Mutations in a helical minibinder against a Chloroflexota ferredoxin

The site on the ferredoxin component of 3-phenylpropionate/trans-cinnamate dioxygenase from Chloroflexota poses a mixed chemical problem. It consists of loops that place a polar, acidic stretch beside a run of leucine, proline and valine, so an 82-residue binder must accommodate charge and nonpolar surface together. All structures and binding changes here are computed from modelled interfaces, and none is measured.

Target sequence: MDEFVAVAQSNEIEEGVVKVVRVGEGPIGLTKIDGEYFAFADVCTHDDGPVAEGELDDYIIECPRHGAKFDIRTGKVKQLPAVVPIPVYDVKVEGDTVLVSKKPTALM

Starting binder sequence: SREREKMLERLESNKESLPRQHAKIPPKERKMLKPSFKKAEKEMEKLIKAAKKGKVDTKTAYEQMMKILLKLNEEVEAAMAQ

Modelled complex:
């Protein structure tokens, strides 16, 4: 079941800048890269710390606390000490409205 | 030294994170991976104990711990791909 929640207007999302929005119970980092939108859980799997305020380099977000890195397209770990992928979410745009799925993408 | 103590703290923190990380895995895969996480925790405990006794220097212990974590990540990815 792919329920979506409206979380932002498209003009609120800047290229390469992560905005934190809320979808259901948890914070979600939302950004745009080359016109495509990506959404990932703003909770590092290593220590539960926020990830979205870390440095985004291409598709790789770095948790600022211990340096774990994740690919925001898949959630896969790109740098230890995290060993569990971060949840990622489907994004769609309807008119000027950006929507994020309530449930994470099933597989990474 | 101060560097040694900081490295020992990093080793402990990484070990202590494993139950927390394990809990974030979806229930089916979490159950499948329980032995892998327990094995990694035990290997890290032995490594930390050896480092505290000076049987292995802390830099070498950290490198070995990263190998344990890399293998665990590979097992997590394999389980989640099923």
């Amino acid at each position: 079941m792919d329920e979506f929640v409206a979380v932002a207007q498209s003009n609120e999302i800047e290229e390469g800048v992560v905005k934190v929005v809320r979808v259901g119970e948890g914070p979600i980092g939302l950004t745009k890269i080359d016109g495509e939108y990506f959404a990932f859980a703003d909770v590092c799997t290593h220590d539960d710390g926020p990830v979205a305020e870390g440095e985004l380099d291409d598709y790789i977000i770095e948790c600022p606390r211990h340096g774990a890195k994740f690919d925001i397209r898949t959630g896969k770990v790109k740098q230890l000490p995290a060993v569990v992928p971060i949840p990622v979410y489907d994004v769609k745009v309807e008119g000027d409205t950006v929507l994020v799925s309530k449930k994470p993408t099933a597989l990474m | 030294s101060r560097e040694r103590e900081k490295m020992l703290e990093r080793l402990e923190s990484n070990k202590e994170s494993l139950p927390r990380q394990h809990a974030k895995i979806p229930p089916k895969e979490r159950k499948m991976l329980k032995p892998s996480f327990k094995k990694a925790e035990k290997e890290m405990e032995k490594l930390i104990k050896a480092a505290k006794k000076g049987k292995v220097d802390t830099k070498t212990a950290y490198e070995q711990m990263m190998k344990i974590l890399l293998k665990l990540n590979e097992e997590v990815e394999a389980a989640m791909a099923q």

Each variant is compared with the reference, the best design up to that point. Mutated residues always belong to the binder.

The first variant has histidine in place of Met66, which lies on helix 3 and packs against target Leu80. Relative to the reference, the predicted interaction is neither stronger nor weaker, and methionine stays. His66 keeps the Leu80 contact, suggesting that a ring can stand in for the flexible chain, although binder Arg20 loses contact with target Asp47.

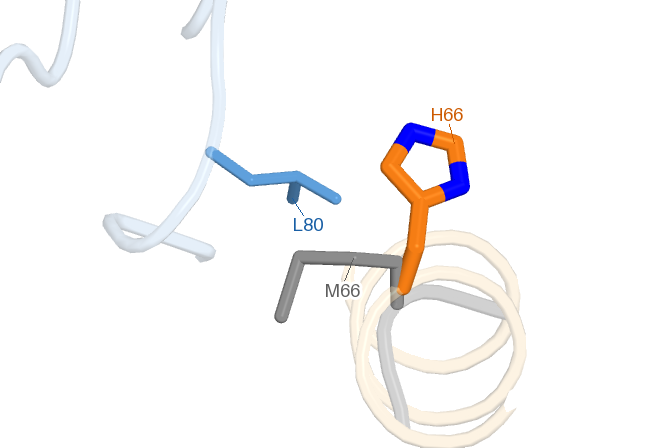
Histidine (orange) in place of Met66 (gray), beside target Leu80 (blue). Each close-up shows one of several predicted models, with close polar atoms joined by dashes; the description keeps to bonds found in a majority of the models.

Valine in place of Gln21 changes a helix 1 residue that packs on target Thr45, His46, Ala82 and Val83 and hydrogen-bonds to the backbone of Pro81 and Val83. The mutation severely impairs predicted binding and is discarded. Val21 touches only target Val84, and binder Phe37 loses Val83. A short hydrocarbon probably cannot replace an amide that ties two target loops together.

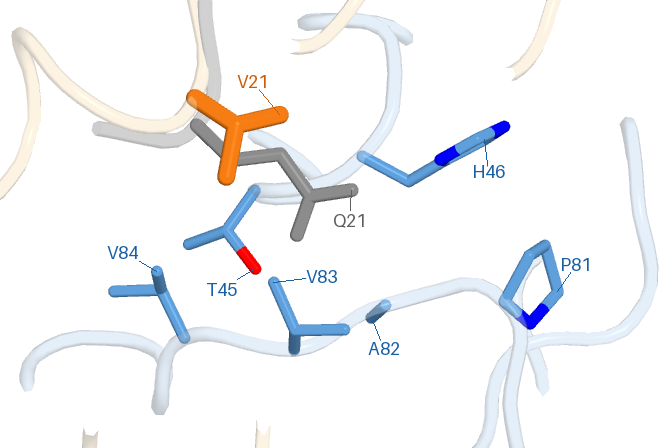
Valine in place of Gln21, with target Thr45, His46 and Pro81 through Val84.

The next variant combines threonine in place of Ile25, a loop residue against target Val84, with tryptophan in place of Phe37, which meets target Val83 from helix 2. Its predicted affinity stays about level, so the reference is unchanged. Thr25 only grazes Val84, while Trp37 covers both valines. The larger ring may make up for the smaller loop residue.

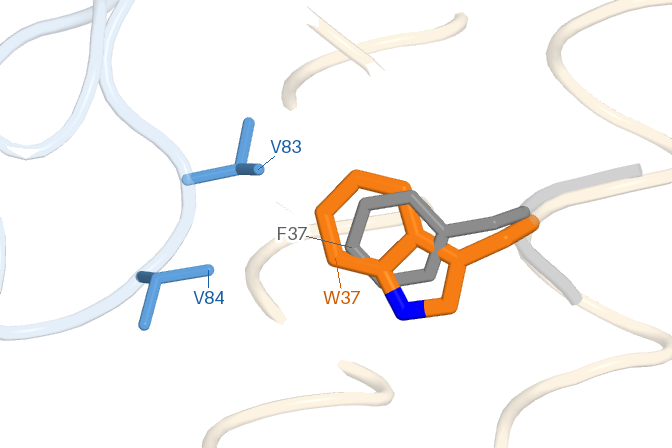
Tryptophan in place of Phe37, with target Val83 and Val84.

Arginine in place of Leu69 alters a helix 3 residue resting on target Leu80, Pro81 and Val83. The predicted interaction is far weaker, and leucine stays. No reliable bound arrangement emerges, plausibly because a long, charged side chain fits poorly against this nonpolar patch.

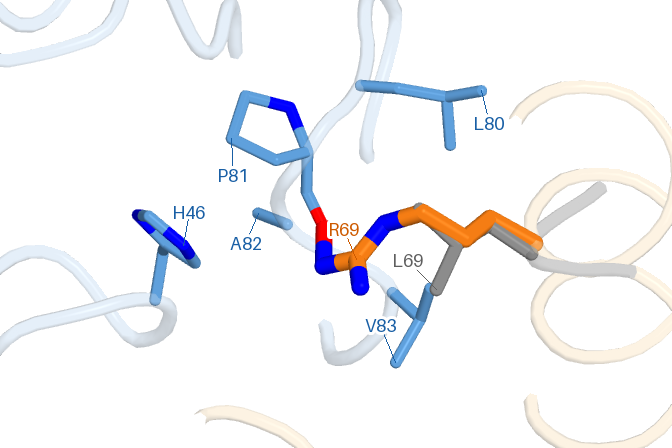
Arginine in place of Leu69, with target His46 and Leu80 through Val83.

Another variant has leucine in place of both Asn14, a helix 1 residue that brushes target His46 and Pro81, and Gln21, which bridges the loops. The pair sharply reduces predicted binding and is dropped. The model cannot place this binder with confidence. Loss of the glutamine's hydrogen bonds is a likely cause, though the two mutations are not separated.

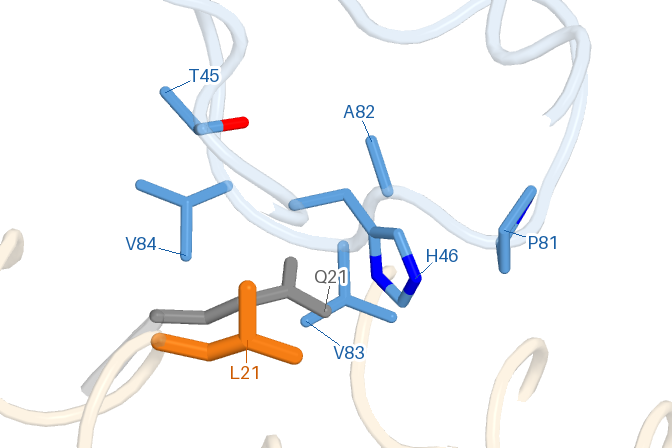
Leucine in place of Gln21, with target Thr45, His46 and Pro81 through Val84.

Isoleucine in place of Ser13 enlarges a helix 1 residue that lies just within reach of the target's His66. Predicted affinity rises, and this variant becomes the reference. Ile13 lightly touches target His46 as well as His66. Added nonpolar surface near the two rings may help, but such faint contacts do not fully explain the gain.

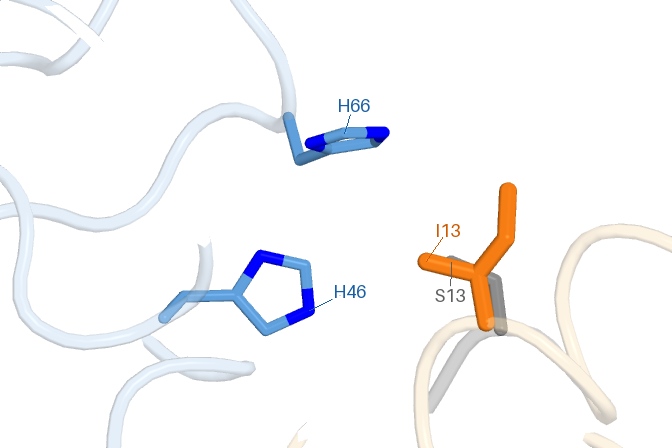
Isoleucine in place of Ser13, with target His46 and His66.

Glutamate in place of Ser17, which packs on target His46 from helix 1, is paired with leucine in place of Met66, the neighbor of target Leu80. The modelled interaction is much weaker, and neither mutation is kept. Leu66 retains its contact, while Glu17 touches His46 and Asp47, and binder Arg20 loses its hydrogen bond to the His46 backbone. Repulsion between Glu17 and target Asp47 is a reasonable inference, although Leu66 may contribute.

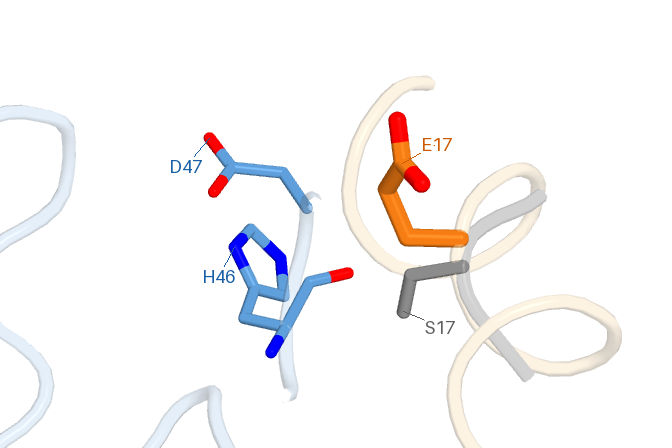
Glutamate in place of Ser17, with target His46 and Asp47.

Alanine in place of Gln21 and valine in place of Leu69 shorten two residues that both contact target Pro81 and Val83. Together they greatly impair predicted binding and are set aside. The complex has no dependable modelled structure, perhaps because both hydrogen bonding and packing are removed from the same loop.

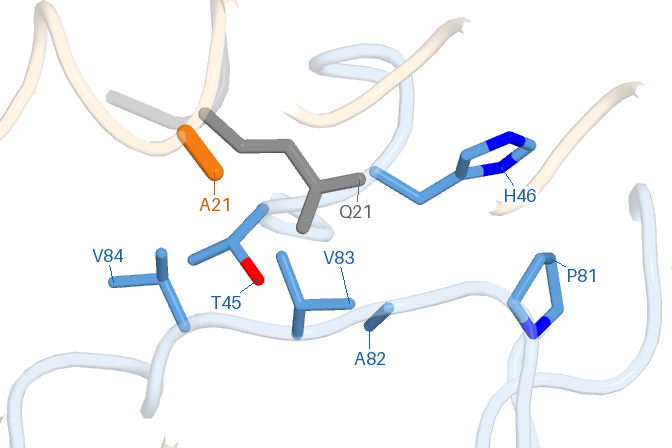
Alanine in place of Gln21, with target Thr45, His46 and Pro81 through Val84.

Tyrosine in place of Leu69 puts an aromatic ring where leucine meets target Leu80, Pro81 and Val83. Expected affinity sinks far below that of the reference, which is retained. Tyr69 touches the same three residues, but target His46 loses its packing with binder Ser17 and a hydrogen bond that binder Asn14 makes in the current reference. The extra bulk may displace helix 1. With the arginine result, this suggests limited room at position 69.

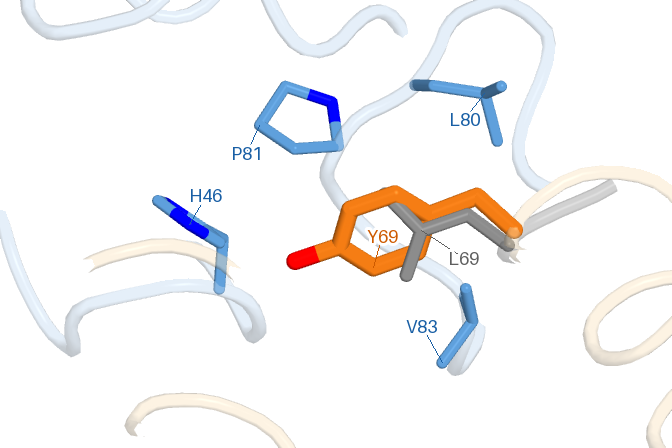
Tyrosine in place of Leu69, with target His46, Leu80, Pro81 and Val83.

The next pair is glutamate in place of Gln21, the donor to the target backbone, and histidine in place of Phe37, which covers target Val83. The computed interaction is far weaker, and the pair is discarded. No trustworthy binding geometry results. Glutamate has nearly the shape of glutamine, but its carboxylate cannot donate to backbone carbonyls, which may explain the loss. The more polar His37 could share responsibility.

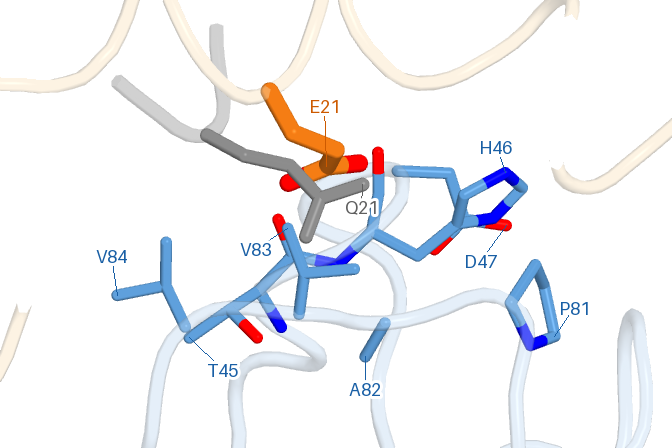
Glutamate in place of Gln21, with target Thr45 through Asp47 and Pro81 through Val84.

Histidine in place of Met66, beside target Leu80, returns with leucine in place of Asn73, a helix 3 residue that packs on target Val83 and hydrogen-bonds to its backbone. The combination improves predicted binding and becomes the reference. His66 still meets Leu80, while Leu73 gives up the hydrogen bond and packs on both Val77 and Val83. Since His66 alone was neutral in an earlier reference, nonpolar packing by Leu73 is the likelier source, though it is not tested alone.

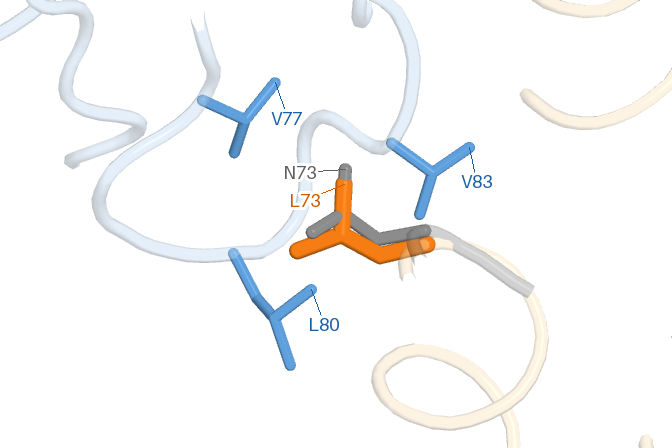
Leucine in place of Asn73, with target Val77, Leu80 and Val83.

Alanine in place of Tyr62 and glutamate in place of Met65 change two helix 3 residues that make no persistent contact with the target. Predicted affinity climbs above the reference, and both mutations are carried forward. Neither new residue makes a lasting contact, and binder Leu69 loses its packing on target Val83. The contacts do not account for this improvement.

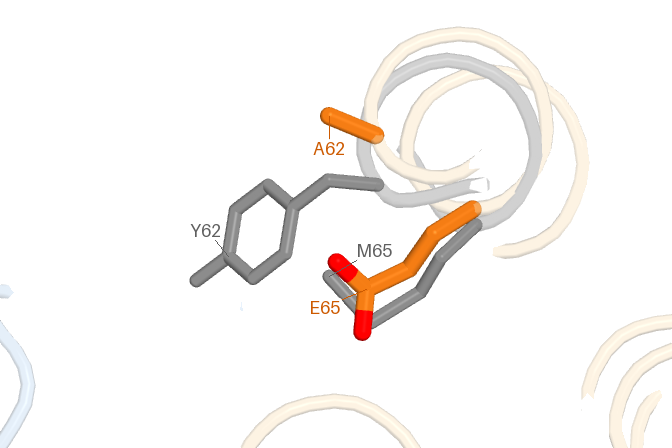
Alanine in place of Tyr62 and glutamate in place of Met65, with no target residue near enough to draw.

Methionine in place of Ser17 lengthens the side chain against target His46. The predicted interaction is essentially unchanged, and serine stays. Met17 also reaches target Asp47, while binder Arg20 trades its His46 hydrogen bond and Asp47 contact for a salt bridge with Asp48. Tolerance of this neutral chain is consistent with charge, more than size, being the difficulty with Glu17.

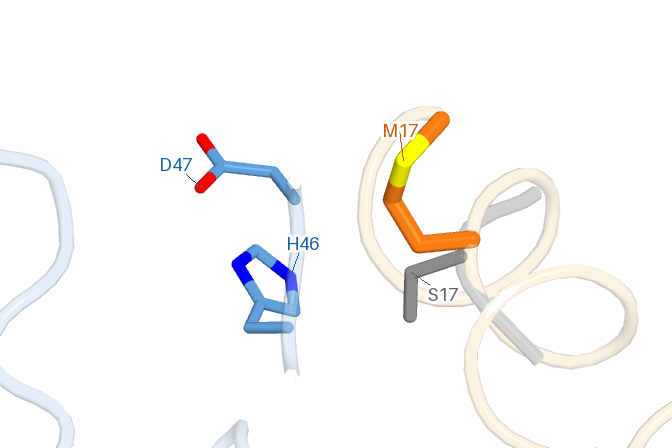
Methionine in place of Ser17, with target His46 and Asp47.

Asparagine in place of Gln21 shortens the bridging amide, and accompanies arginine in place of Leu73, which now packs on target Val77, Leu80 and Val83. The pair strongly impairs modelled binding and is not kept. Asn21 touches Val83 and Val84, but hydrogen-bonds to the backbone of Thr45 and His46 instead of Pro81 and Val83. Arg73 keeps leucine's partners. Binder Leu69 regains Val83, while Asn14 loses Pro81 and Arg20 loses Asp47. Either the redirected amide or a charge on the nonpolar patch could be responsible.

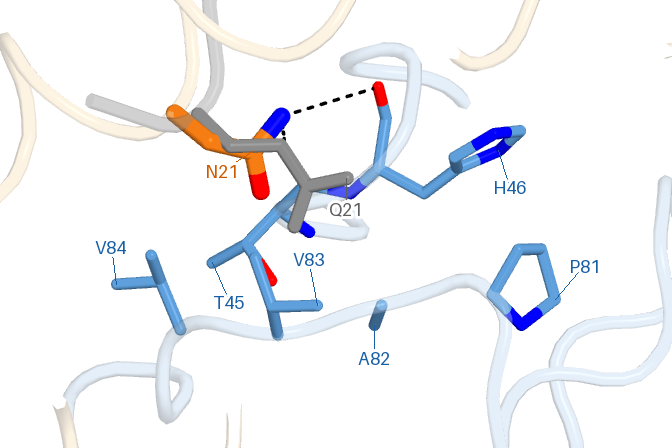
Asparagine in place of Gln21, with target Thr45, His46 and Pro81 through Val84.

Arginine in place of Gln21, between the loops, is combined with isoleucine in place of Leu69, which rests on target Leu80 and Pro81. Predicted affinity falls far below the reference, and both mutations are dropped. Arg21 keeps only the His46 contact and the Pro81 hydrogen bond, and Ile69 keeps only Leu80. Binder Asn14 and Ser17 lose their target contacts, although Arg20 gains a salt bridge to Asp48. Hydrogen-bond donors apparently need the right geometry here, but the altered branching at position 69 may also matter.

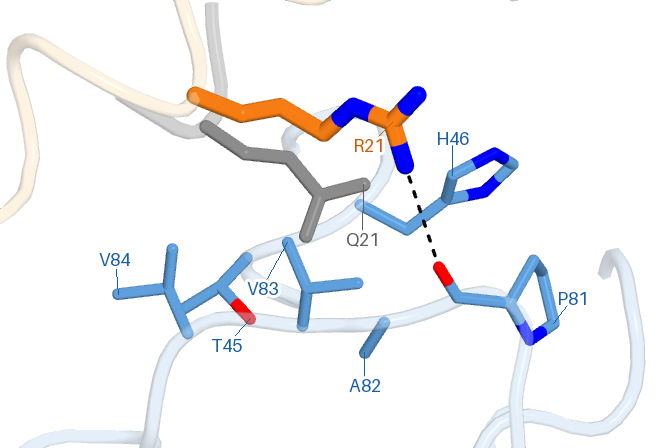
Arginine in place of Gln21, with target Thr45, His46 and Pro81 through Val84.

Serine in place of Asn14, which hydrogen-bonds to target His46 and packs on Pro81, is paired with leucine in place of the bridging Gln21. The predicted interaction is much weaker, and the reference stands. The binder's placement is again uncertain, plausibly because two amides that engage the target are removed at once.

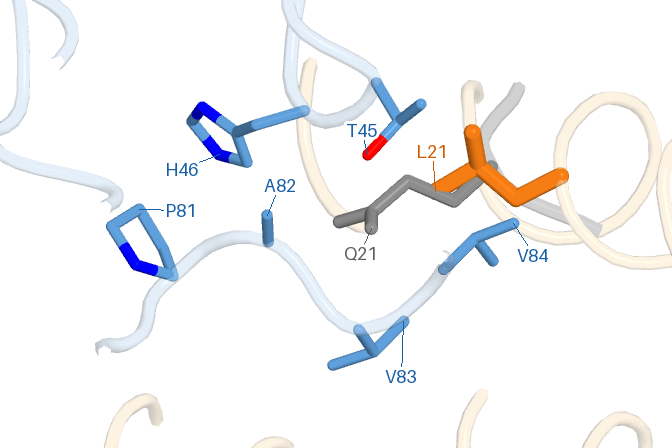
Leucine in place of Gln21, with target Thr45, His46 and Pro81 through Val84.

The best design carries Ile13, Ala62, Glu65, His66 and Leu73. It is predicted to bind far better than the starting binder, and its interface is modelled with confidence.

Final binder sequence: SREREKMLERLEINKESLPRQHAKIPPKERKMLKPSFKKAEKEMEKLIKAAKKGKVDTKTAAEQEHKILLKLLEEVEAAMAQ

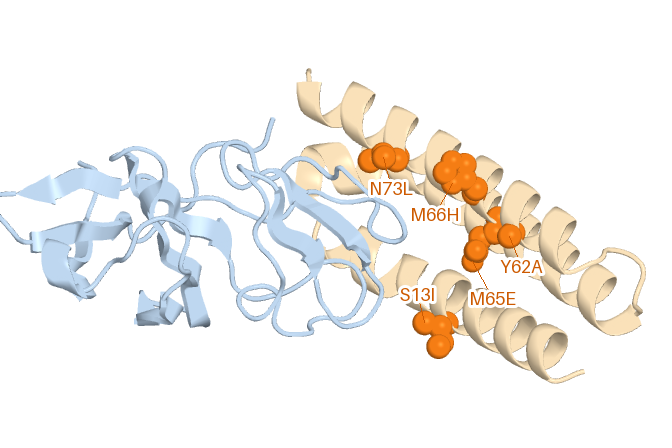
The final complex, with the target pale blue, the binder pale orange and side chains that differ from the start as orange spheres.

The predictions favor glutamine at binder position 21, spanning the target loops and hydrogen-bonding to the backbone of Pro81 and Val83. Every variant that replaces it fares far worse, although only valine is tested alone. Along the same helix they favor isoleucine at 13 and a neutral residue at 17, while Asn14, Arg20 and Lys24 provide polar partners for target His46 and Asp48.

Against the target's nonpolar surface from Val77 to Pro85, the predictions favor leucine at binder positions 69 and 73, supported by Ile25, Phe37, Leu72 and Met80. Position 66 accepts methionine or histidine, and the Ala62 and Glu65 pair helps for unexplained reasons. They argue against replacing Gln21, against arginine or tyrosine at 69 and, less certainly, against an acid at 17 or arginine at 73.